Q: The target is a bacterial YCII-related domain-containing protein, possibly just one domain of it.

Target sequence: MPLIPPGQNLFVVDLHYLVPLDQVEPQIKPHLDFLEEHYASGCFIASGAKVPRTGGVIIATAKSRTVLESLLEADPFKQHGLAQYTITEFRPARTASQLAN

The starting design, an 88-residue minibinder: SRLDQEMDDAEVREVERVGRELYRLAAGDPTLQRRIRSMTAAILENGIRSNAVRALRLLRRIVVKNIKKKHRGEVSRAVDRLIKRLKN

Where does it sit on the target?

A: The site takes in the target's helical stretches around E36 to S41 and V67 to A74, neighbouring loops and the N-terminal tail. The binder faces it mainly with helices 2 and 3. All structures and outcomes here are computed, not measured in any assay.

Q: What does the swap N51→Y, in binder helix 3, do?

A: Computed binding goes down sharply. N51 rests against the target's S41, whereas the tyrosine variant cannot be placed with confidence. The ring is probably too bulky here.

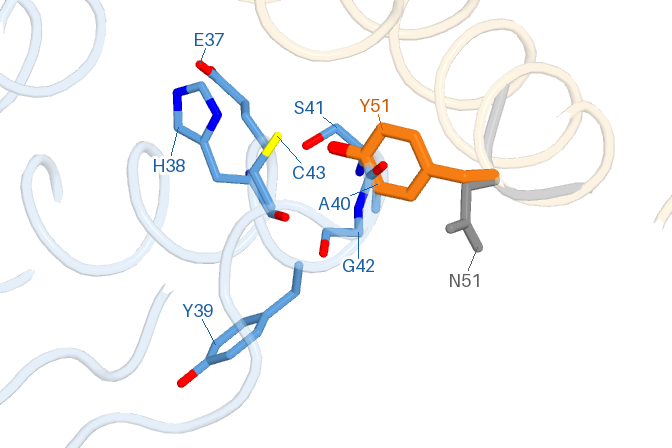
N51→Y overlaid on the earlier pose near target S41 and G42, with the old side chain gray, the new one orange and target residues blue. Each close-up shows one of several predicted models, with close polar atoms joined by dashes; a bond that most other predictions lack is treated as absent in the text.

Q: And I67→V, in a binder loop?

A: It is predicted to be neutral. Neither side chain keeps steady contact with the target, and the starting design remains the current lead.

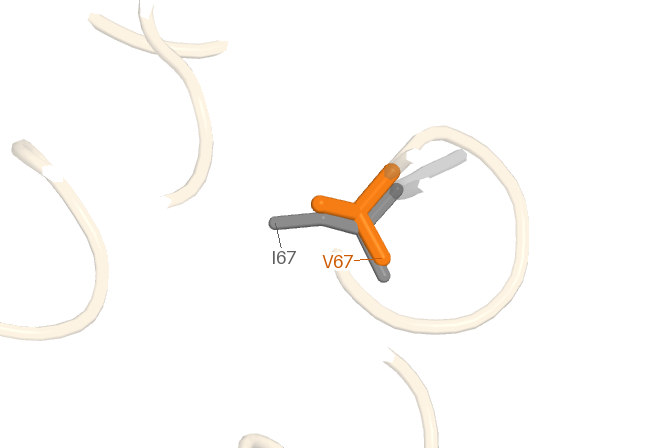
I67→V, with no target residue close enough to draw.

Q: How about R54→V in helix 3?

A: Predicted affinity falls steeply. R54 lies against the target's A40 and hydrogen-bonds to the backbone of target Y39 and A40. Valine's side chain cannot make such bonds, which may explain why no reliable pose emerges.

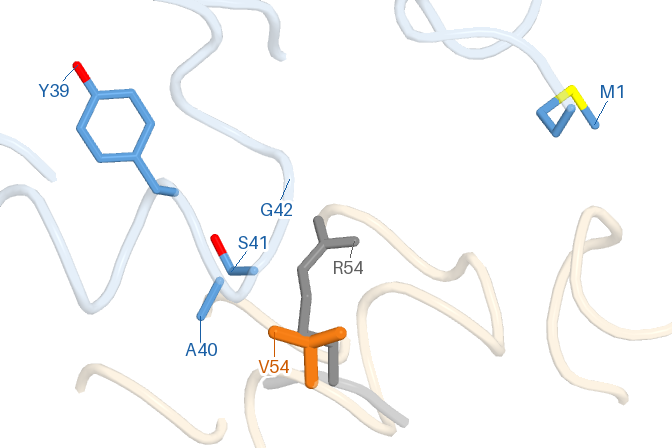
R54→V beside target Y39 and A40.

Q: What about A42→V in helix 2?

A: It is predicted to be strongly deleterious. A42 sits against the target's L71, and with valine the pose becomes uncertain. There seems to be no room for a branched side chain.

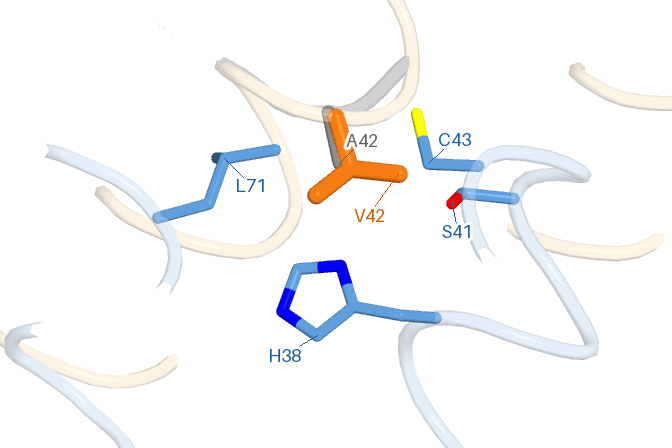
A42→V overlaid on the earlier pose, among target H38, S41, C43 and L71.

Q: What if E6→F, in a loop, comes with N46→L in helix 2?

A: Computed binding goes far down, with no dependable pose. Binder E6 touches target P6, while N46 meets target S41 and G42 and hydrogen-bonds to the latter's backbone. Leucine's side chain cannot supply that bond, but either swap could be responsible.

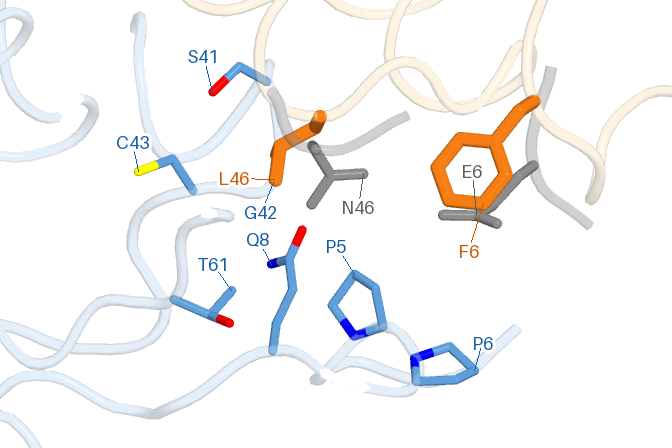
E6→F and N46→L near target P6, S41 and G42.

Q: And S38→V with N46→L, both in helix 2?

A: Predicted affinity again falls heavily, and the placement is uncertain. S38 hydrogen-bonds to the target's H38, so both swaps replace a bonding side chain with a hydrocarbon. Their costs cannot be separated.

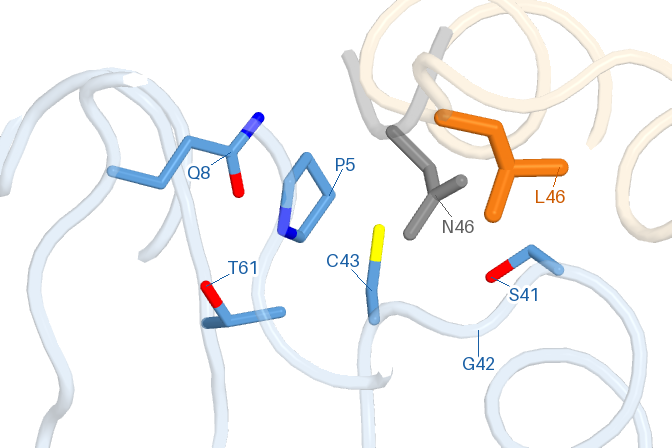
N46→L overlaid on the earlier pose near target S41 and G42.

Q: How does E45→Q with its neighbour N46→L fare?

A: The pair is predicted to be deleterious. Q45 keeps much of the glutamate's packing but loses the backbone hydrogen bond to target Q8. L46 touches target P5 and G42 without the asparagine's bond. Binder R34 and S38 gain contacts, while I48, N51 and R54 lose some. N46→L is suspect across these pairs, but it never appears alone.

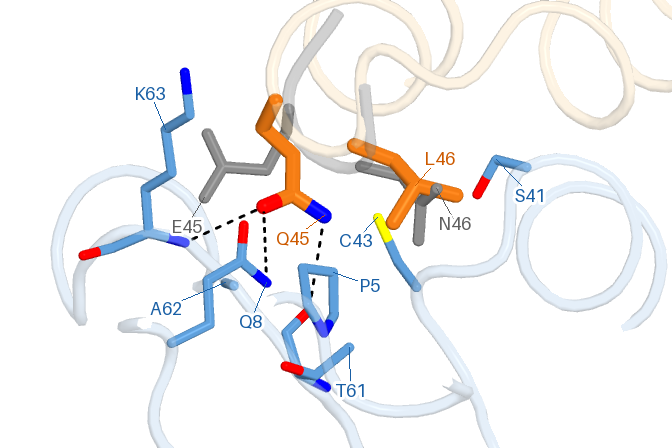
E45→Q and N46→L near target P5, Q8, C43 and K63.

Q: What does M39→Y do in helix 2?

A: Computed binding goes down a long way. M39 lies against the target's E37, and the variant has no convincing pose. A rigid ring may not fit where flexible methionine does.

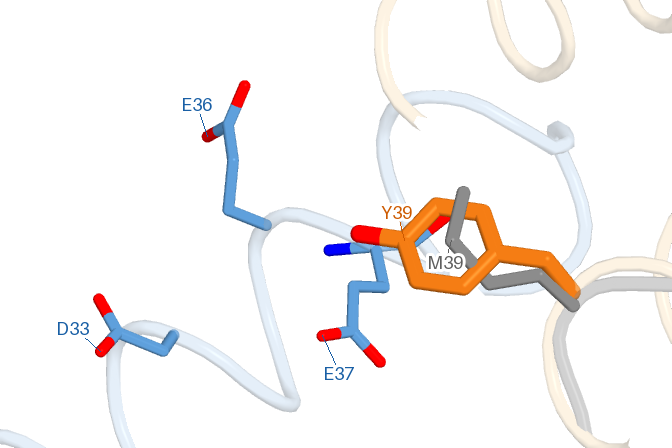
M39→Y overlaid on the earlier pose near target D33, E36 and E37.

Q: And E45→G on its own?

A: Predicted affinity rises, making this variant the current lead. The glutamate's packing against target C43, A62, K63 and V67 goes, but glycine's backbone keeps the bond to target Q8 and bonds directly to the backbone of target K63. Binder R34 now reaches target Q79, and S38 reaches target L71, while A55 and L58 leave target A40. Removing the side chain plausibly lets helix 2 settle closer.

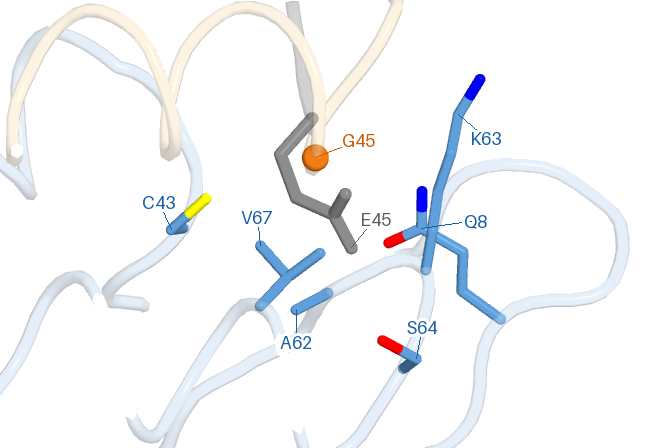
E45→G beside target Q8, C43, K63 and V67.

Q: With G45 in place, what about I62→R in helix 3?

A: It is predicted to be neutral and is not kept. Isoleucine rests on the target's E37, whereas arginine forms salt bridges with target E36 and E37 and bonds to the backbone of target D33. The cost of stripping water from those charges may cancel the gain.

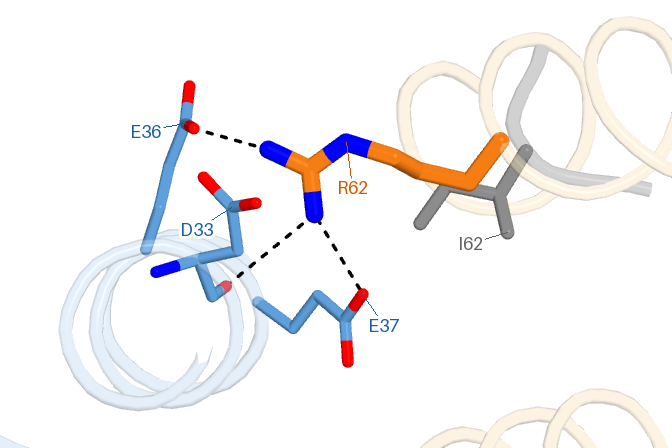
I62→R facing target D33, E36 and E37.

Q: And R35→M in helix 2?

A: Computed binding goes down. Methionine still touches the target's E37, but the arginine's salt bridge to it is gone, suggesting that charge matters here.

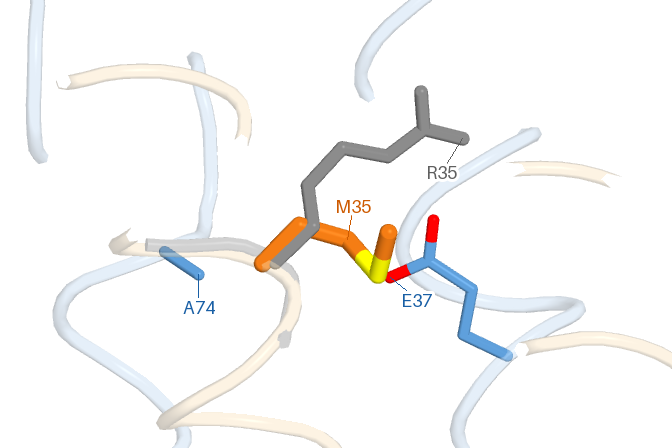
R35→M near target E37 and A74.

Q: What about R37→K in helix 2 together with S50→A in helix 3?

A: The pair is predicted to be beneficial, and both join the current lead. Binder position 37 has no stable target contact either way. A50 packs against the target's M1, which serine only grazes. Binder N51 also gains target G42, while S38 loses its packing against target L71. Alanine suits both a helix and a nonpolar neighbour, but neither swap can be credited alone.

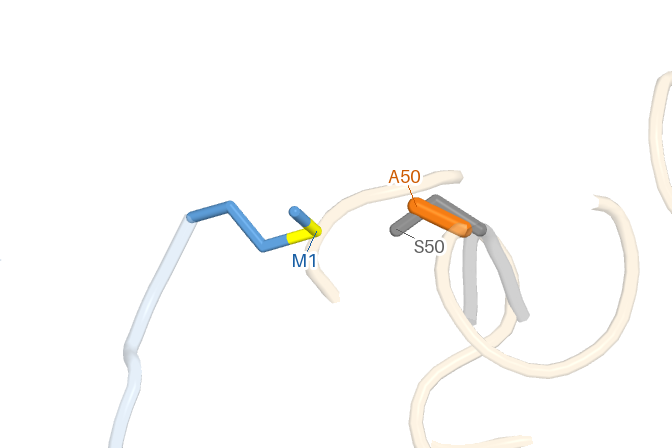
S50→A beside target M1.

Q: How does A42→G, in helix 2, fare?

A: Predicted affinity rises sharply, and this becomes the current lead. The local contacts do not explain it, since alanine in this background and glycine both only brush target H38, S41, C43 and L71. Elsewhere, binder S38 regains its packing against target L71, and A55 against target A40. Together with the valine result, this suggests that less bulk lets the helices seat better.

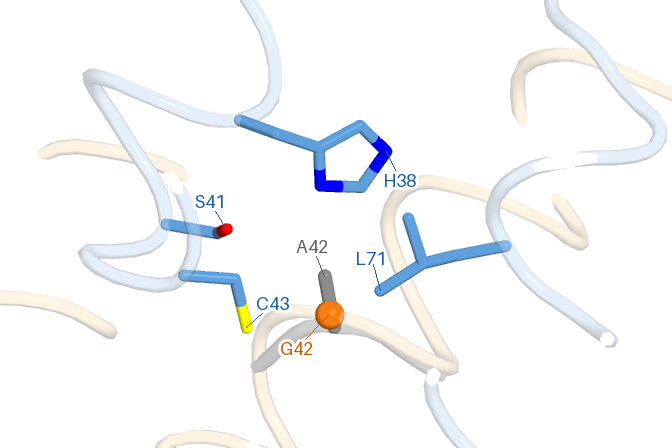
A42→G among target H38, S41, C43 and L71.

Q: And D29→N, in a binder loop?

A: Computed binding is essentially unchanged, so D29 stays. Neither residue engages the target consistently.

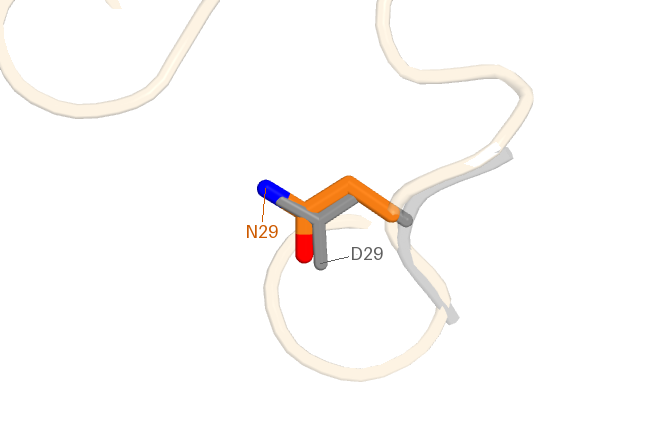
D29→N, with no target residue near enough to show.

Q: What does A55→G do in helix 3?

A: It is predicted to be neutral and is not carried forward. Alanine packs against target A40 and S41, which glycine hardly reaches. Binder L58 picks up target A40 as N51 loses target S41, perhaps an even trade.

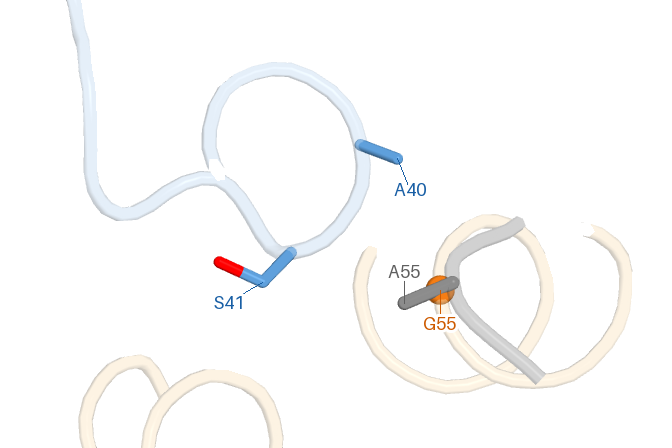
A55→G beside target A40 and S41.

Q: And D4→L, in the binder's N-terminal loop?

A: Predicted affinity holds about level, and the current lead stands. Both residues lie against the target's M1, with no evident advantage for the nonpolar one.

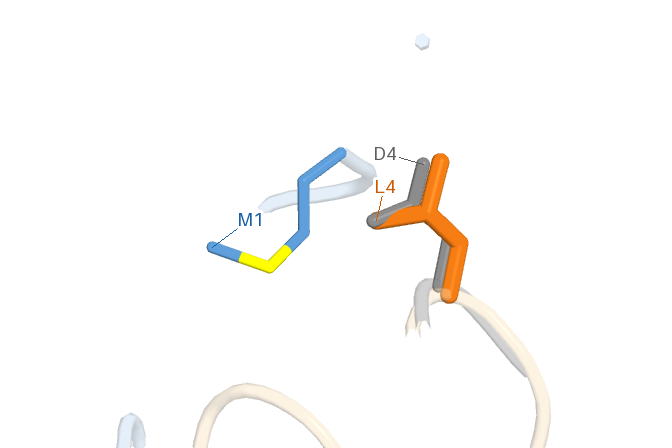
D4→L beside target M1.

Q: What about R35→Y in helix 2?

A: It is predicted to be deleterious. Like methionine, tyrosine touches the target's E37 without a salt bridge, again pointing to the charge. Binder A55 also loses target A40, and I62 loses target E37.

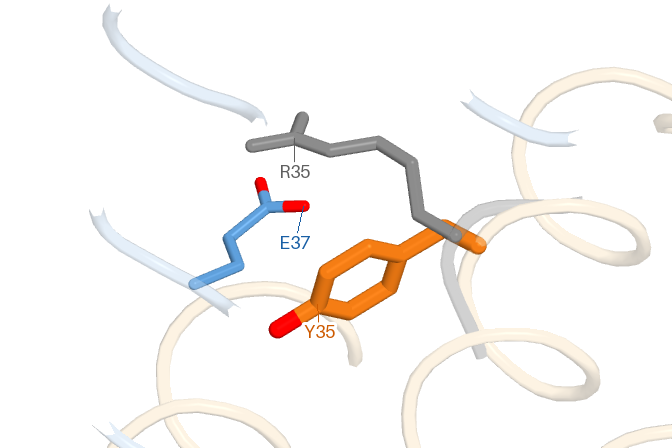
R35→Y beside target E37.

Q: Which design comes out best overall?

A: The variant carrying R37→K, A42→G, E45→G and S50→A. Its predicted binding is far better than the start's, and its interface is modelled with confidence.

Its sequence: SRLDQEMDDAEVREVERVGRELYRLAAGDPTLQRRIKSMTAGILGNGIRANAVRALRLLRRIVVKNIKKKHRGEVSRAVDRLIKRLKN

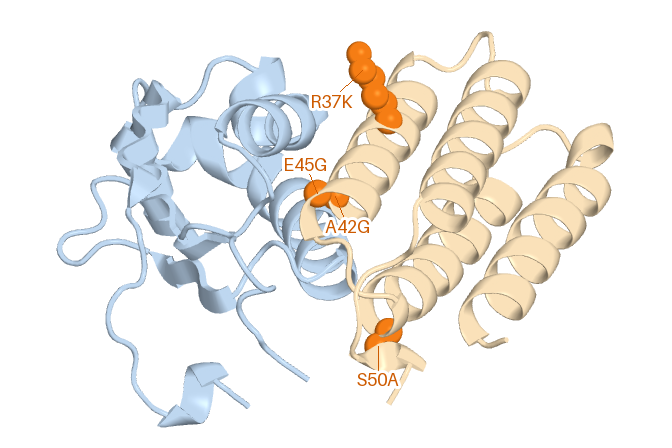
The final complex, with the target pale blue, the binder pale orange and side chains that differ from the start as orange spheres.

Q: So what does this target want from a binder?

A: The predictions favor a helix 2 with little bulk where it meets the target: glycine at 42, facing target H38 and L71, and glycine at 45, whose backbone bonds to target Q8 and K63. Around these they favor keeping polar partners: R35 for the charge of target E37, and R54 for the backbone of target Y39 and A40. Binder S38 and N46, bonding to target H38 and G42, probably belong here too, though they change only in paired swaps. A50 against target M1 is likewise favored only alongside K37.

The predictions disfavor tyrosine at binder positions 39 and 51, valine at 42 and 54, and loss of the positive charge at 35. Extra salt bridges from 62, or glycine at 55, bring no computed gain.